Client: The target is the regulatory protein RecX from Bdellovibrionales: MSIKKRVMDYLAKRDHSEKELKLKLSRLRSWENKKQPLYSKEEIEAVLLWAKTNKWLVAETALAERWSQALDRKKKGIHFINAYLNQKGLPPVKKNEDVELEKAIELLKRKIGQRSVDLSLKIKLKRFLLSRGFDSNTIKKAVSTLT

The starting design is a 65-residue minibinder: SKEERRKKAKEWLPYHLKVAKETFAGDDDEDDLKEAAKFYSILAENPDNDANFNTEKEIVSFLQQ

Here is the predicted structure of the unmutated complex.
């Protein structure tokens, strides 16, 4: 299969970052020899330049915004979002402090359920939000809303 | 400097993994531990982050010990 057709087949299913395509193509192996890459580094670089030049790739800022919105719906904090975007080779998005706080409070409500909140639980909740990628200011504000 | 960032990451990473394991050790916390490990794995793949974590598999293994 030509490398161009394979890229177009990937893009027909969903948007991809350039880095995502590079990794997918680089991991493909020959059917006859599983140790041999299917495409050379030069072939991969050429097809990615071709896709970019012919505008088959969504603009990186637009793709970053689309994926950040999906991660917002999954209640990920700004540090998670921007680390994920960096992993995909995409630019960071700006923090919206109100959205960050809303996400954090919603996660806390789900985590607490009907339990009363003592000091021990507050410490666990701060650590929980930290592990979801929220920054310290958002964590402090969100936990401070608990009585 | 890069050396100072790597030294700081070496100190930060074990602490964060230990805290996550202690925090999410309960019966209902398995999904929370998995989500924490996913975040730390992403951070570990980027040397310019404040923390330099191992792969997701290594992080999950550490947190499940």
């Amino acid at each position: 299969m030509s490398i161009k057709k394979r890229v177009m087949d990937y893009l027909a299913k969903r948007d991809h970052s350039e880095k995502e395509l590079k990794l997918k193509l680089s991991r493909l192996r020959s059917w006859e020899n599983k140790k041999q890459p299917l495409y050379s580094k030069e072939e991969i670089e050429a097809v990615l330049l071709w896709a970019k030049t012919n505008k088959w790739l969504v603009a990186e800022t637009a793709l970053a915004e689309r994926w950040s919105q999906a991660l917002d719906r999954k209640k990920k904090g700004i540090h998670f979002i921007n680390a994920y975007l960096n992993q995909k080779g995409l630019p960071p998005v700006k923090k919206n402090e109100d959205v960050e706080l809303e996400k954090a409070i919603e996660l806390l409500k789900r985590k607490i359920g009907q339990r009363s909140v003592d000091l021990s639980l507050k410490i666990k909740l701060k650590r929980f939000l930290l592990s979801r990628g929220f920054d310290s200011n958002t964590i402090k504000k969100a936990v401070s809303t608990l009585t | 400097s890069k050396e100072e960032r790597r030294k700081k990451a070496k100190e930060w990473l074990p602490y964060h993994l230990k805290v996550a394991k202690e925090t999410f050790a309960g019966d209902d916390d398995e999904d929370d531990l998995k989500e924490a490990a996913k975040f730390y794995s992403i951070l570990a793949e980027n040397p310019d982050n404040d923390a330099n974590f191992n792969t997701e598999k290594e992080i999950v293994s550490f947190l499940q010990q």

What is the site like?

Consultant: The target offers positive charges at Lys76, Lys111, Lys124, Arg127 and Arg132, hydrophobic surface at Phe80, Ala83, Phe128 and Leu130, and polar groups at His79, Asn86, Gln87 and Ser131. All structures and binding changes here are computed, with no measurement to confirm them. Each variant is compared with the reference, the best design so far.

Client: What do Phe39Glu and Leu43Ile do? The binder's Phe39 rests against the target's His79, Phe80, Ser131 and Gly133, while Leu43 grazes Ala83.

Consultant: The pair is predicted to be strongly deleterious, and no reliable bound structure emerges. Putting a charge in place of a well-packed ring is the likelier cause, though the edits are not separated.

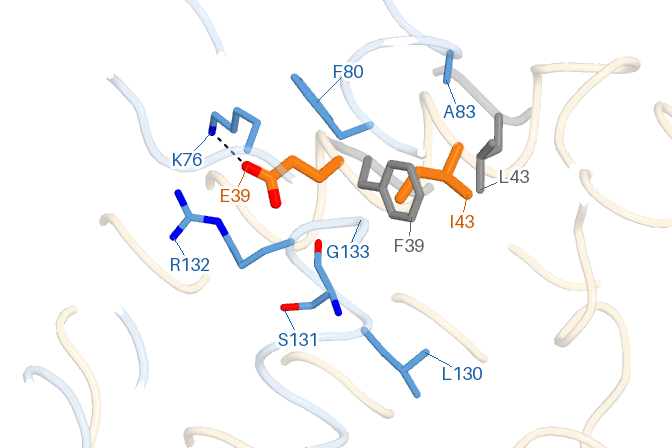
Phe39Glu and Leu43Ile near the target's Phe80, Ala83 and Ser131, with old side chains gray, new ones orange and target residues blue. These views use one predicted model apiece and draw its polar contacts as dashes; the description keeps to bonds found in a majority of the models.

Client: And Asp32Ser? That aspartate forms salt bridges with the target's Lys111 and Arg132 and touches Phe128.

Consultant: The prediction is strongly deleterious, with the binder's placement left uncertain. Serine is short and neutral, so it probably cannot hold those positive side chains together.

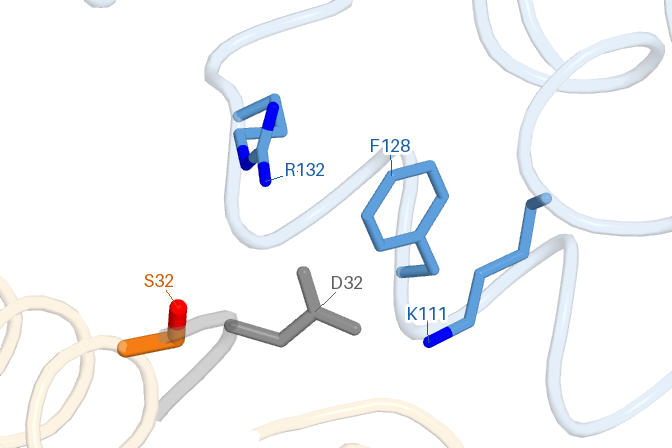
Asp32Ser laid onto the earlier pose, beside the target's Lys111, Phe128 and Arg132.

Client: What about Phe39Ser with Ile42Val? Ile42 lies against the target's Phe80, Ala83 and Tyr84, next to the patch under Phe39.

Consultant: This variant is predicted to be plainly deleterious. Ser39 touches Phe80 and hydrogen-bonds to the Ser131 backbone, but loses His79 and Gly133. Val42 keeps the same partners. New packing elsewhere, including on the target's Leu130, apparently cannot make up for the smaller side chains.

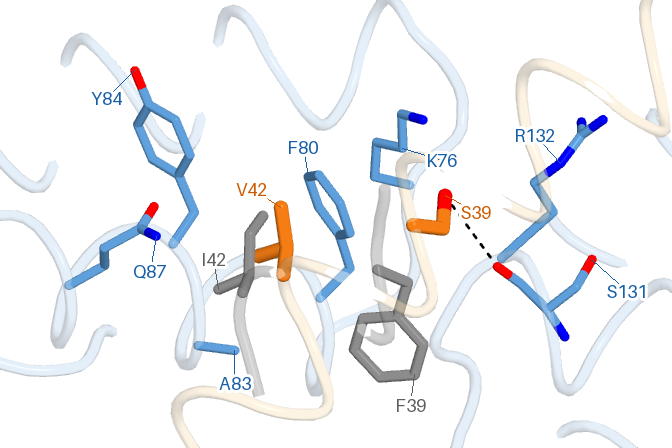
Phe39Ser and Ile42Val beside the target's Phe80, Ala83, Tyr84 and Ser131.

Client: The binder's Ala36 only brushes the target's Ser131. How does Ala36Glu fare?

Consultant: A strongly deleterious effect is predicted, without a dependable model of the complex. There may be too little room for a long, charged side chain.

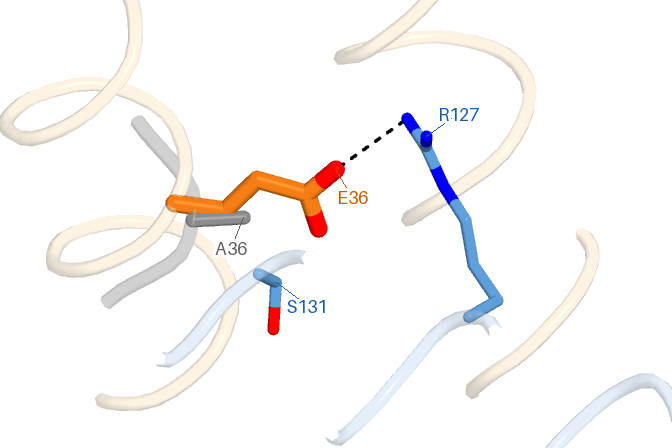
Ala36Glu near the target's Arg127 and Ser131.

Client: And Glu45Tyr, where the glutamate hydrogen-bonds to the target's Gln87?

Consultant: That is predicted to be strongly deleterious too, and yields no trustworthy pose. Losing the bond or accommodating the ring could matter, but the contacts do not settle it.

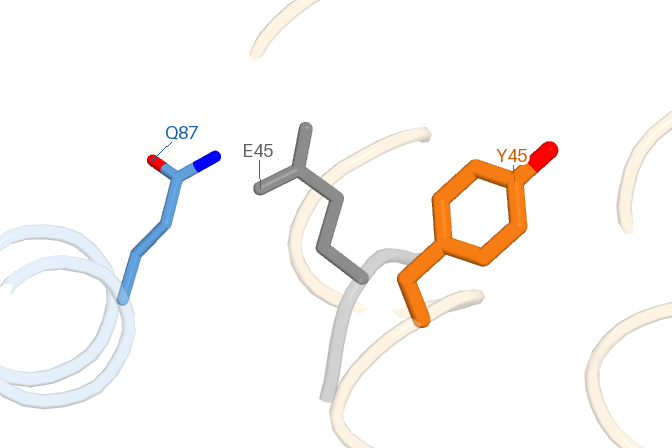
Glu45Tyr beside the target's Gln87.

Client: What if that same Gln87 partner is changed by Glu45Pro?

Consultant: It is predicted to be plainly deleterious. Proline makes no lasting target contact, the binder shifts, and its Asp29 loses salt bridges to the target's Lys111 and Lys124. Proline may distort the end of the second helix.

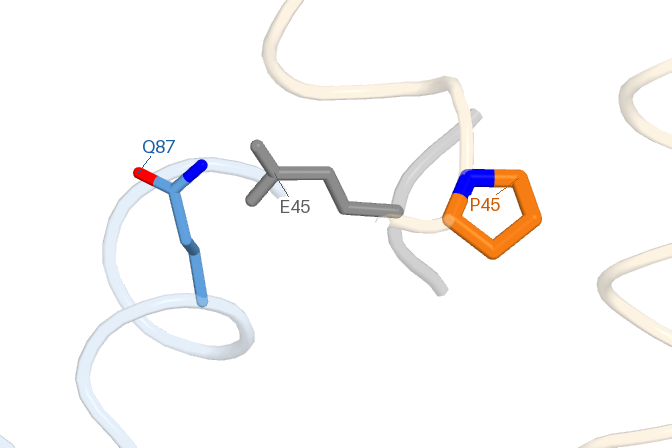
Glu45Pro beside the target's Gln87.

Client: Ser41 has no stable contact with the target. What does Ser41Thr do?

Consultant: The edit is predicted to be plainly beneficial and enters the reference. Thr41 has no stable target contact either, although the binder's His16 gains a hydrogen bond to the target's Arg127. The effect seems indirect, and its cause is unclear.

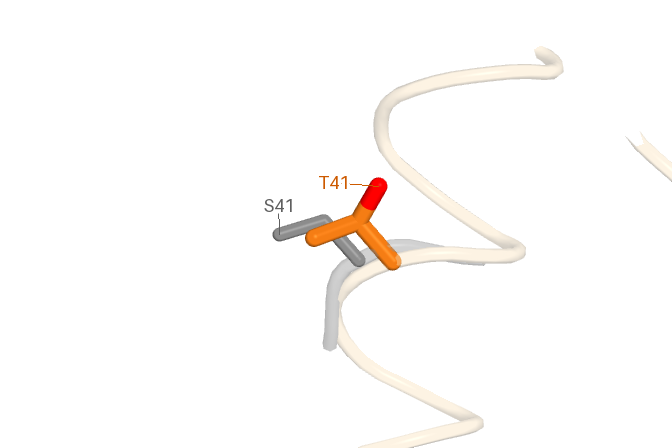
Ser41Thr, with no target residue near enough to draw.

Client: How about Phe39Val, on the target's His79, Phe80, Ser131 and Gly133 patch?

Consultant: Predictions make it strongly deleterious, with no convincing docked arrangement. This edit stands alone, so it suggests that being hydrophobic is not enough here: the ring's size and shape probably matter.

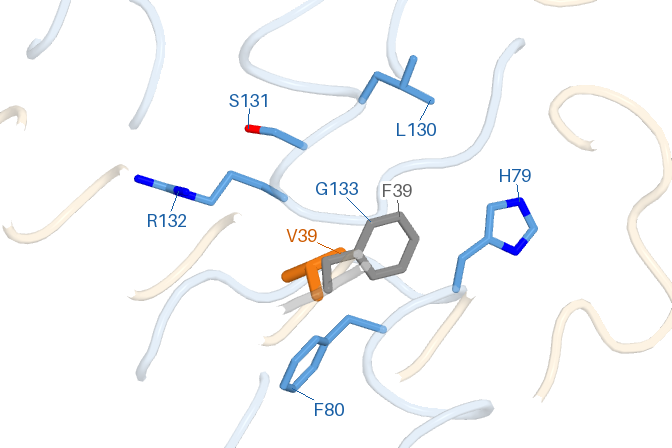
Phe39Val among the target's His79, Phe80, Ser131 and Gly133.

Client: What about Glu35Gln with Leu63Met? Glu35 forms a salt bridge with the target's Lys76 and leans on Arg132, while Leu63 touches Lys126 and Arg127.

Consultant: Together they are predicted to be strongly beneficial, and both join Thr41 in the reference. Gln35 hydrogen-bonds to Lys76 and Arg132, and Met63 settles on Leu130. The binder's Thr23 takes over from His16 in bonding to Arg127. An amide linking both basic residues and a flexible side chain finding a hydrophobic partner are plausible gains, but neither edit can be credited alone.

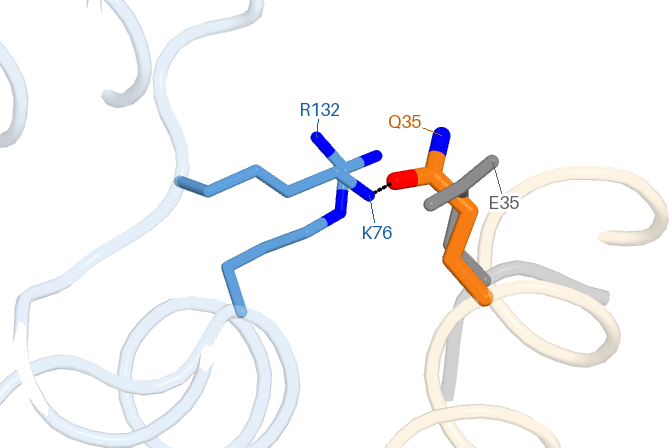
Glu35Gln with the target's Lys76 and Arg132.

Client: And Tyr40Leu with Ile59Gly? Tyr40 sits against the target's Ser131, and Ile59 against Leu130.

Consultant: The combination is predicted to be strongly deleterious. Neither new residue keeps hold of the target, the pose moves, and the binder's Gln35 loses its bond to Arg132. Lost packing is a likely reason, and glycine may also loosen the third helix.

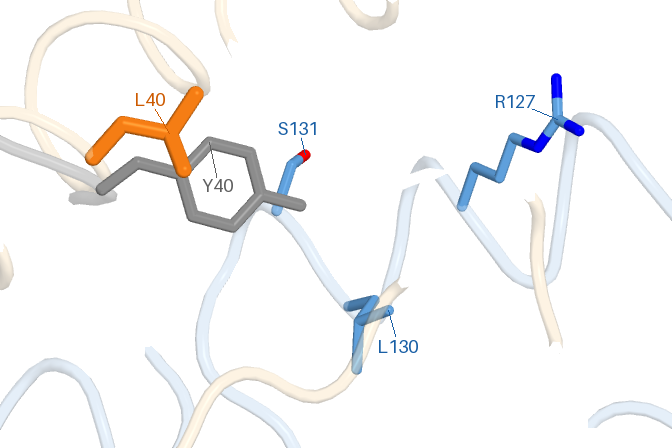
Tyr40Leu near the target's Arg127, Leu130 and Ser131.

Client: What happens with Thr55Val and Glu58Ala? Both original residues hydrogen-bond to the target's His79, and Glu58 also bonds to Ser136 and touches Asp135.

Consultant: Their predicted effect is strongly deleterious. Both positions lose steady contact with the target. These nonpolar side chains cannot hydrogen-bond, which probably releases this part of the third helix, though each edit's share is unknown.

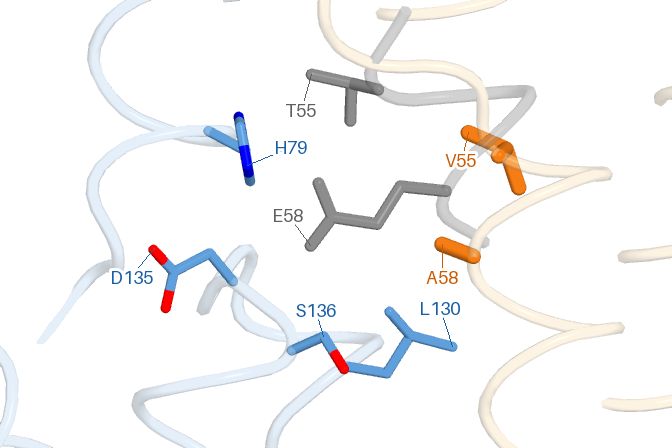
Glu58Ala and Thr55Val near the target's His79, Asp135 and Ser136.

Client: How does Asp32Tyr do, given the aspartate's contacts with the target's Lys111, Arg132 and Phe128?

Consultant: It is predicted to be strongly deleterious, and the complex cannot be modelled with confidence. Small serine and large tyrosine both lack the negative charge, which points to the salt bridges as what matters.

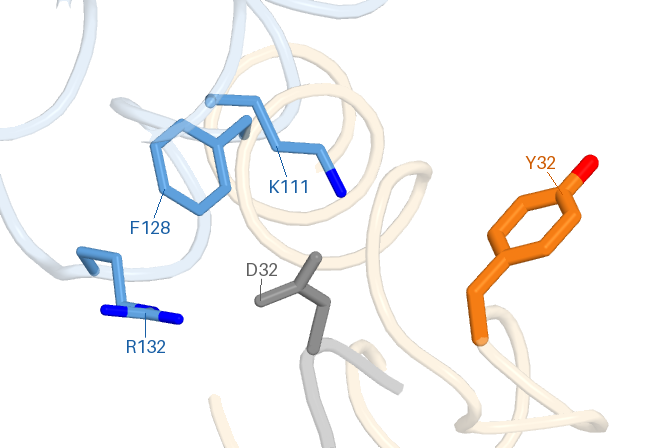
Asp32Tyr laid onto the earlier pose, beside the target's Lys111, Phe128 and Arg132.

Client: And Asp32Ser with Leu43Ala, changing that bridging aspartate and the leucine that skims the target's Ala83?

Consultant: Again the prediction is strongly deleterious, with no settled pose. Asp32Ser did as much alone in the starting design, so this says little about position 43.

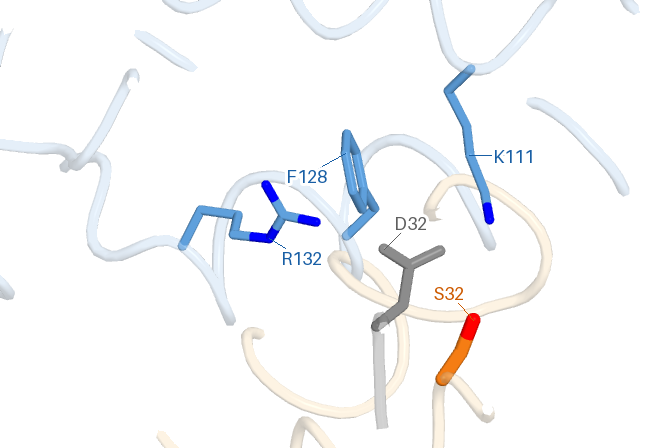
Asp32Ser laid onto the earlier pose, with the target's Lys111, Phe128 and Arg132.

Client: The binder's Val19 lies along the target's Arg127. What about Val19Asp?

Consultant: That is predicted to be neutral, so the reference keeps valine. Asp19 forms a salt bridge with Arg127 and the binder's Met63 gains contact with it, but Thr23 loses its hydrogen bond there. The arginine seems simply to trade partners.

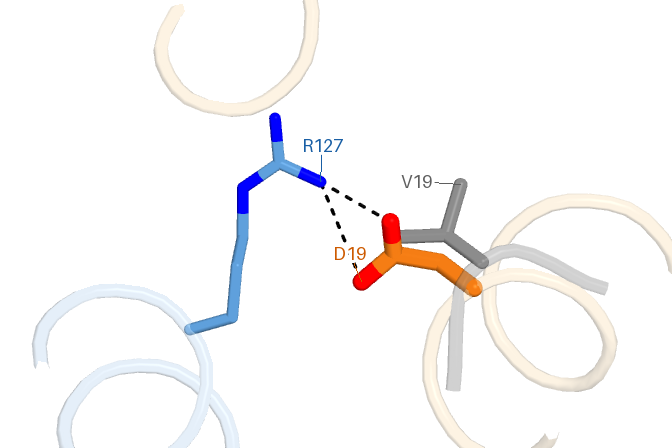
Val19Asp beside the target's Arg127.

Client: And Thr55Tyr, where threonine touches and hydrogen-bonds to the target's His79?

Consultant: A neutral result is predicted, and threonine stays. The ring contacts the target's His79, Leu130, Gly133 and Phe134, and the tyrosine bonds to the backbone of Leu130 and Phe134. However, neither it nor the binder's Glu58 now hydrogen-bonds to His79, so gains and losses may cancel.

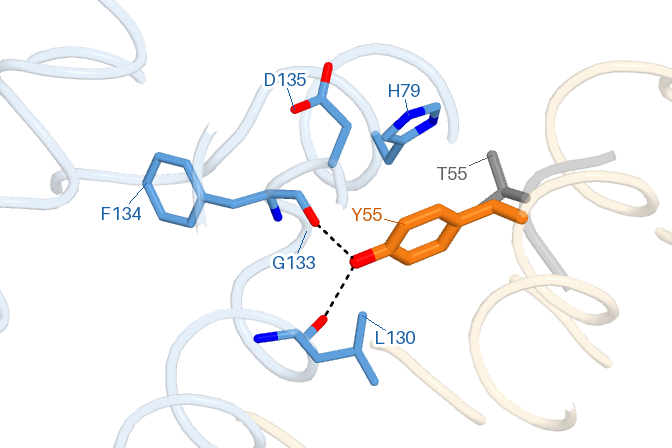
Thr55Tyr among the target's His79, Leu130, Gly133 and Phe134.

Client: What do Ala36Thr and Asn52Gln do? Ala36 hardly meets the target's Ser131, and Asn52 hydrogen-bonds to Asn86.

Consultant: This pair is predicted to be strongly deleterious. Thr36 presses against Ser131, while Gln52 leaves Asn86 for Asp135 and the backbone of Phe134 and Ser136. The binder's Asp29 loses its salt bridge to Lys124. Crowding at 36 would fit the Ala36Glu result, but the redirected amide could also be responsible.

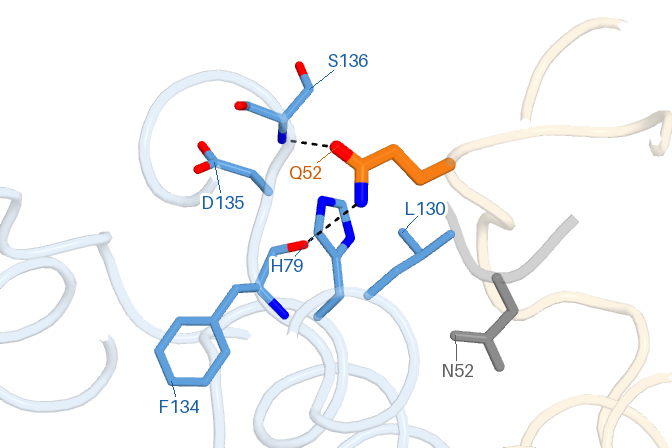
Asn52Gln near the target's Phe134, Asp135 and Ser136, with the old binder laid onto the new pose.

Client: And Asn49Leu? This binder loop residue rests on the target's Asn86.

Consultant: It is predicted to be strongly deleterious. Leucine touches both Ala83 and Asn86, but the binder's Asn52 loses its bond to Asn86 and Thr55 comes away from His79. The new packing seems to cost the neighboring polar contacts.

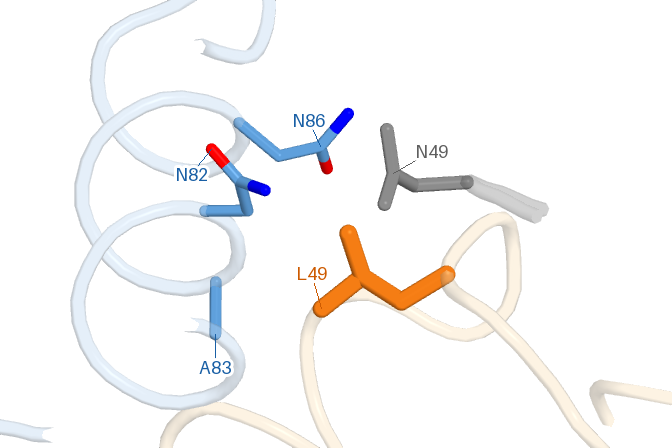
Asn49Leu near the target's Asn82, Ala83 and Asn86, with the old binder laid onto the new pose.

Client: Which design comes out best overall?

Consultant: The one carrying Glu35Gln, Ser41Thr and Leu63Met. It is predicted to bind far better than the start, with a confidently modelled interface. Its sequence is: SKEERRKKAKEWLPYHLKVAKETFAGDDDEDDLKQAAKFYTILAENPDNDANFNTEKEIVSFMQQ

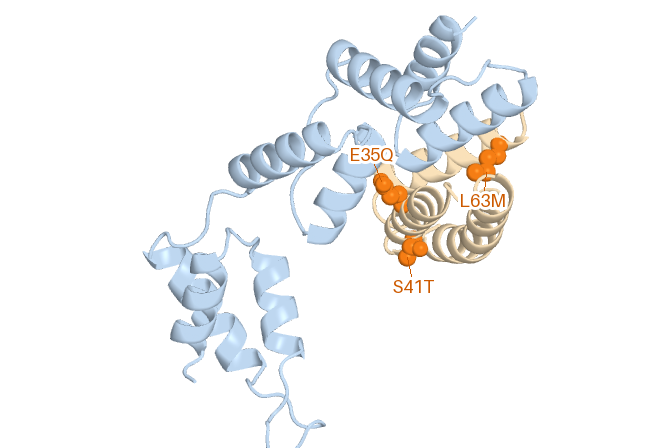
The final complex, with the target pale blue, the binder pale orange and side chains that differ from the start as orange spheres.

Client: So what does this target want from a binder?

Consultant: The clearest preferences in the predictions are an acidic side chain at binder position 32, between the target's Lys111 and Arg132, and a large ring at 39, against His79 and Phe80. They also favor Gln35 and Met63 as a pair, facing Lys76 and Arg132 and the hydrophobic Leu130 respectively, and Thr41 for unclear reasons.

Around these, they favor a small residue at 36 and keeping the polar set of Asn49, Asn52 and Glu58 toward the target's Asn86, His79 and Ser136, along with packing from Tyr40, Ile42 and Ile59. Much of that evidence comes from paired edits. Position 19 tolerates aspartate and 55 tolerates tyrosine, without predicted gain.

The predictions argue against removing the charge at 32, shrinking 39, placing tyrosine or proline at 45, or adding contacts that displace existing hydrogen bonds.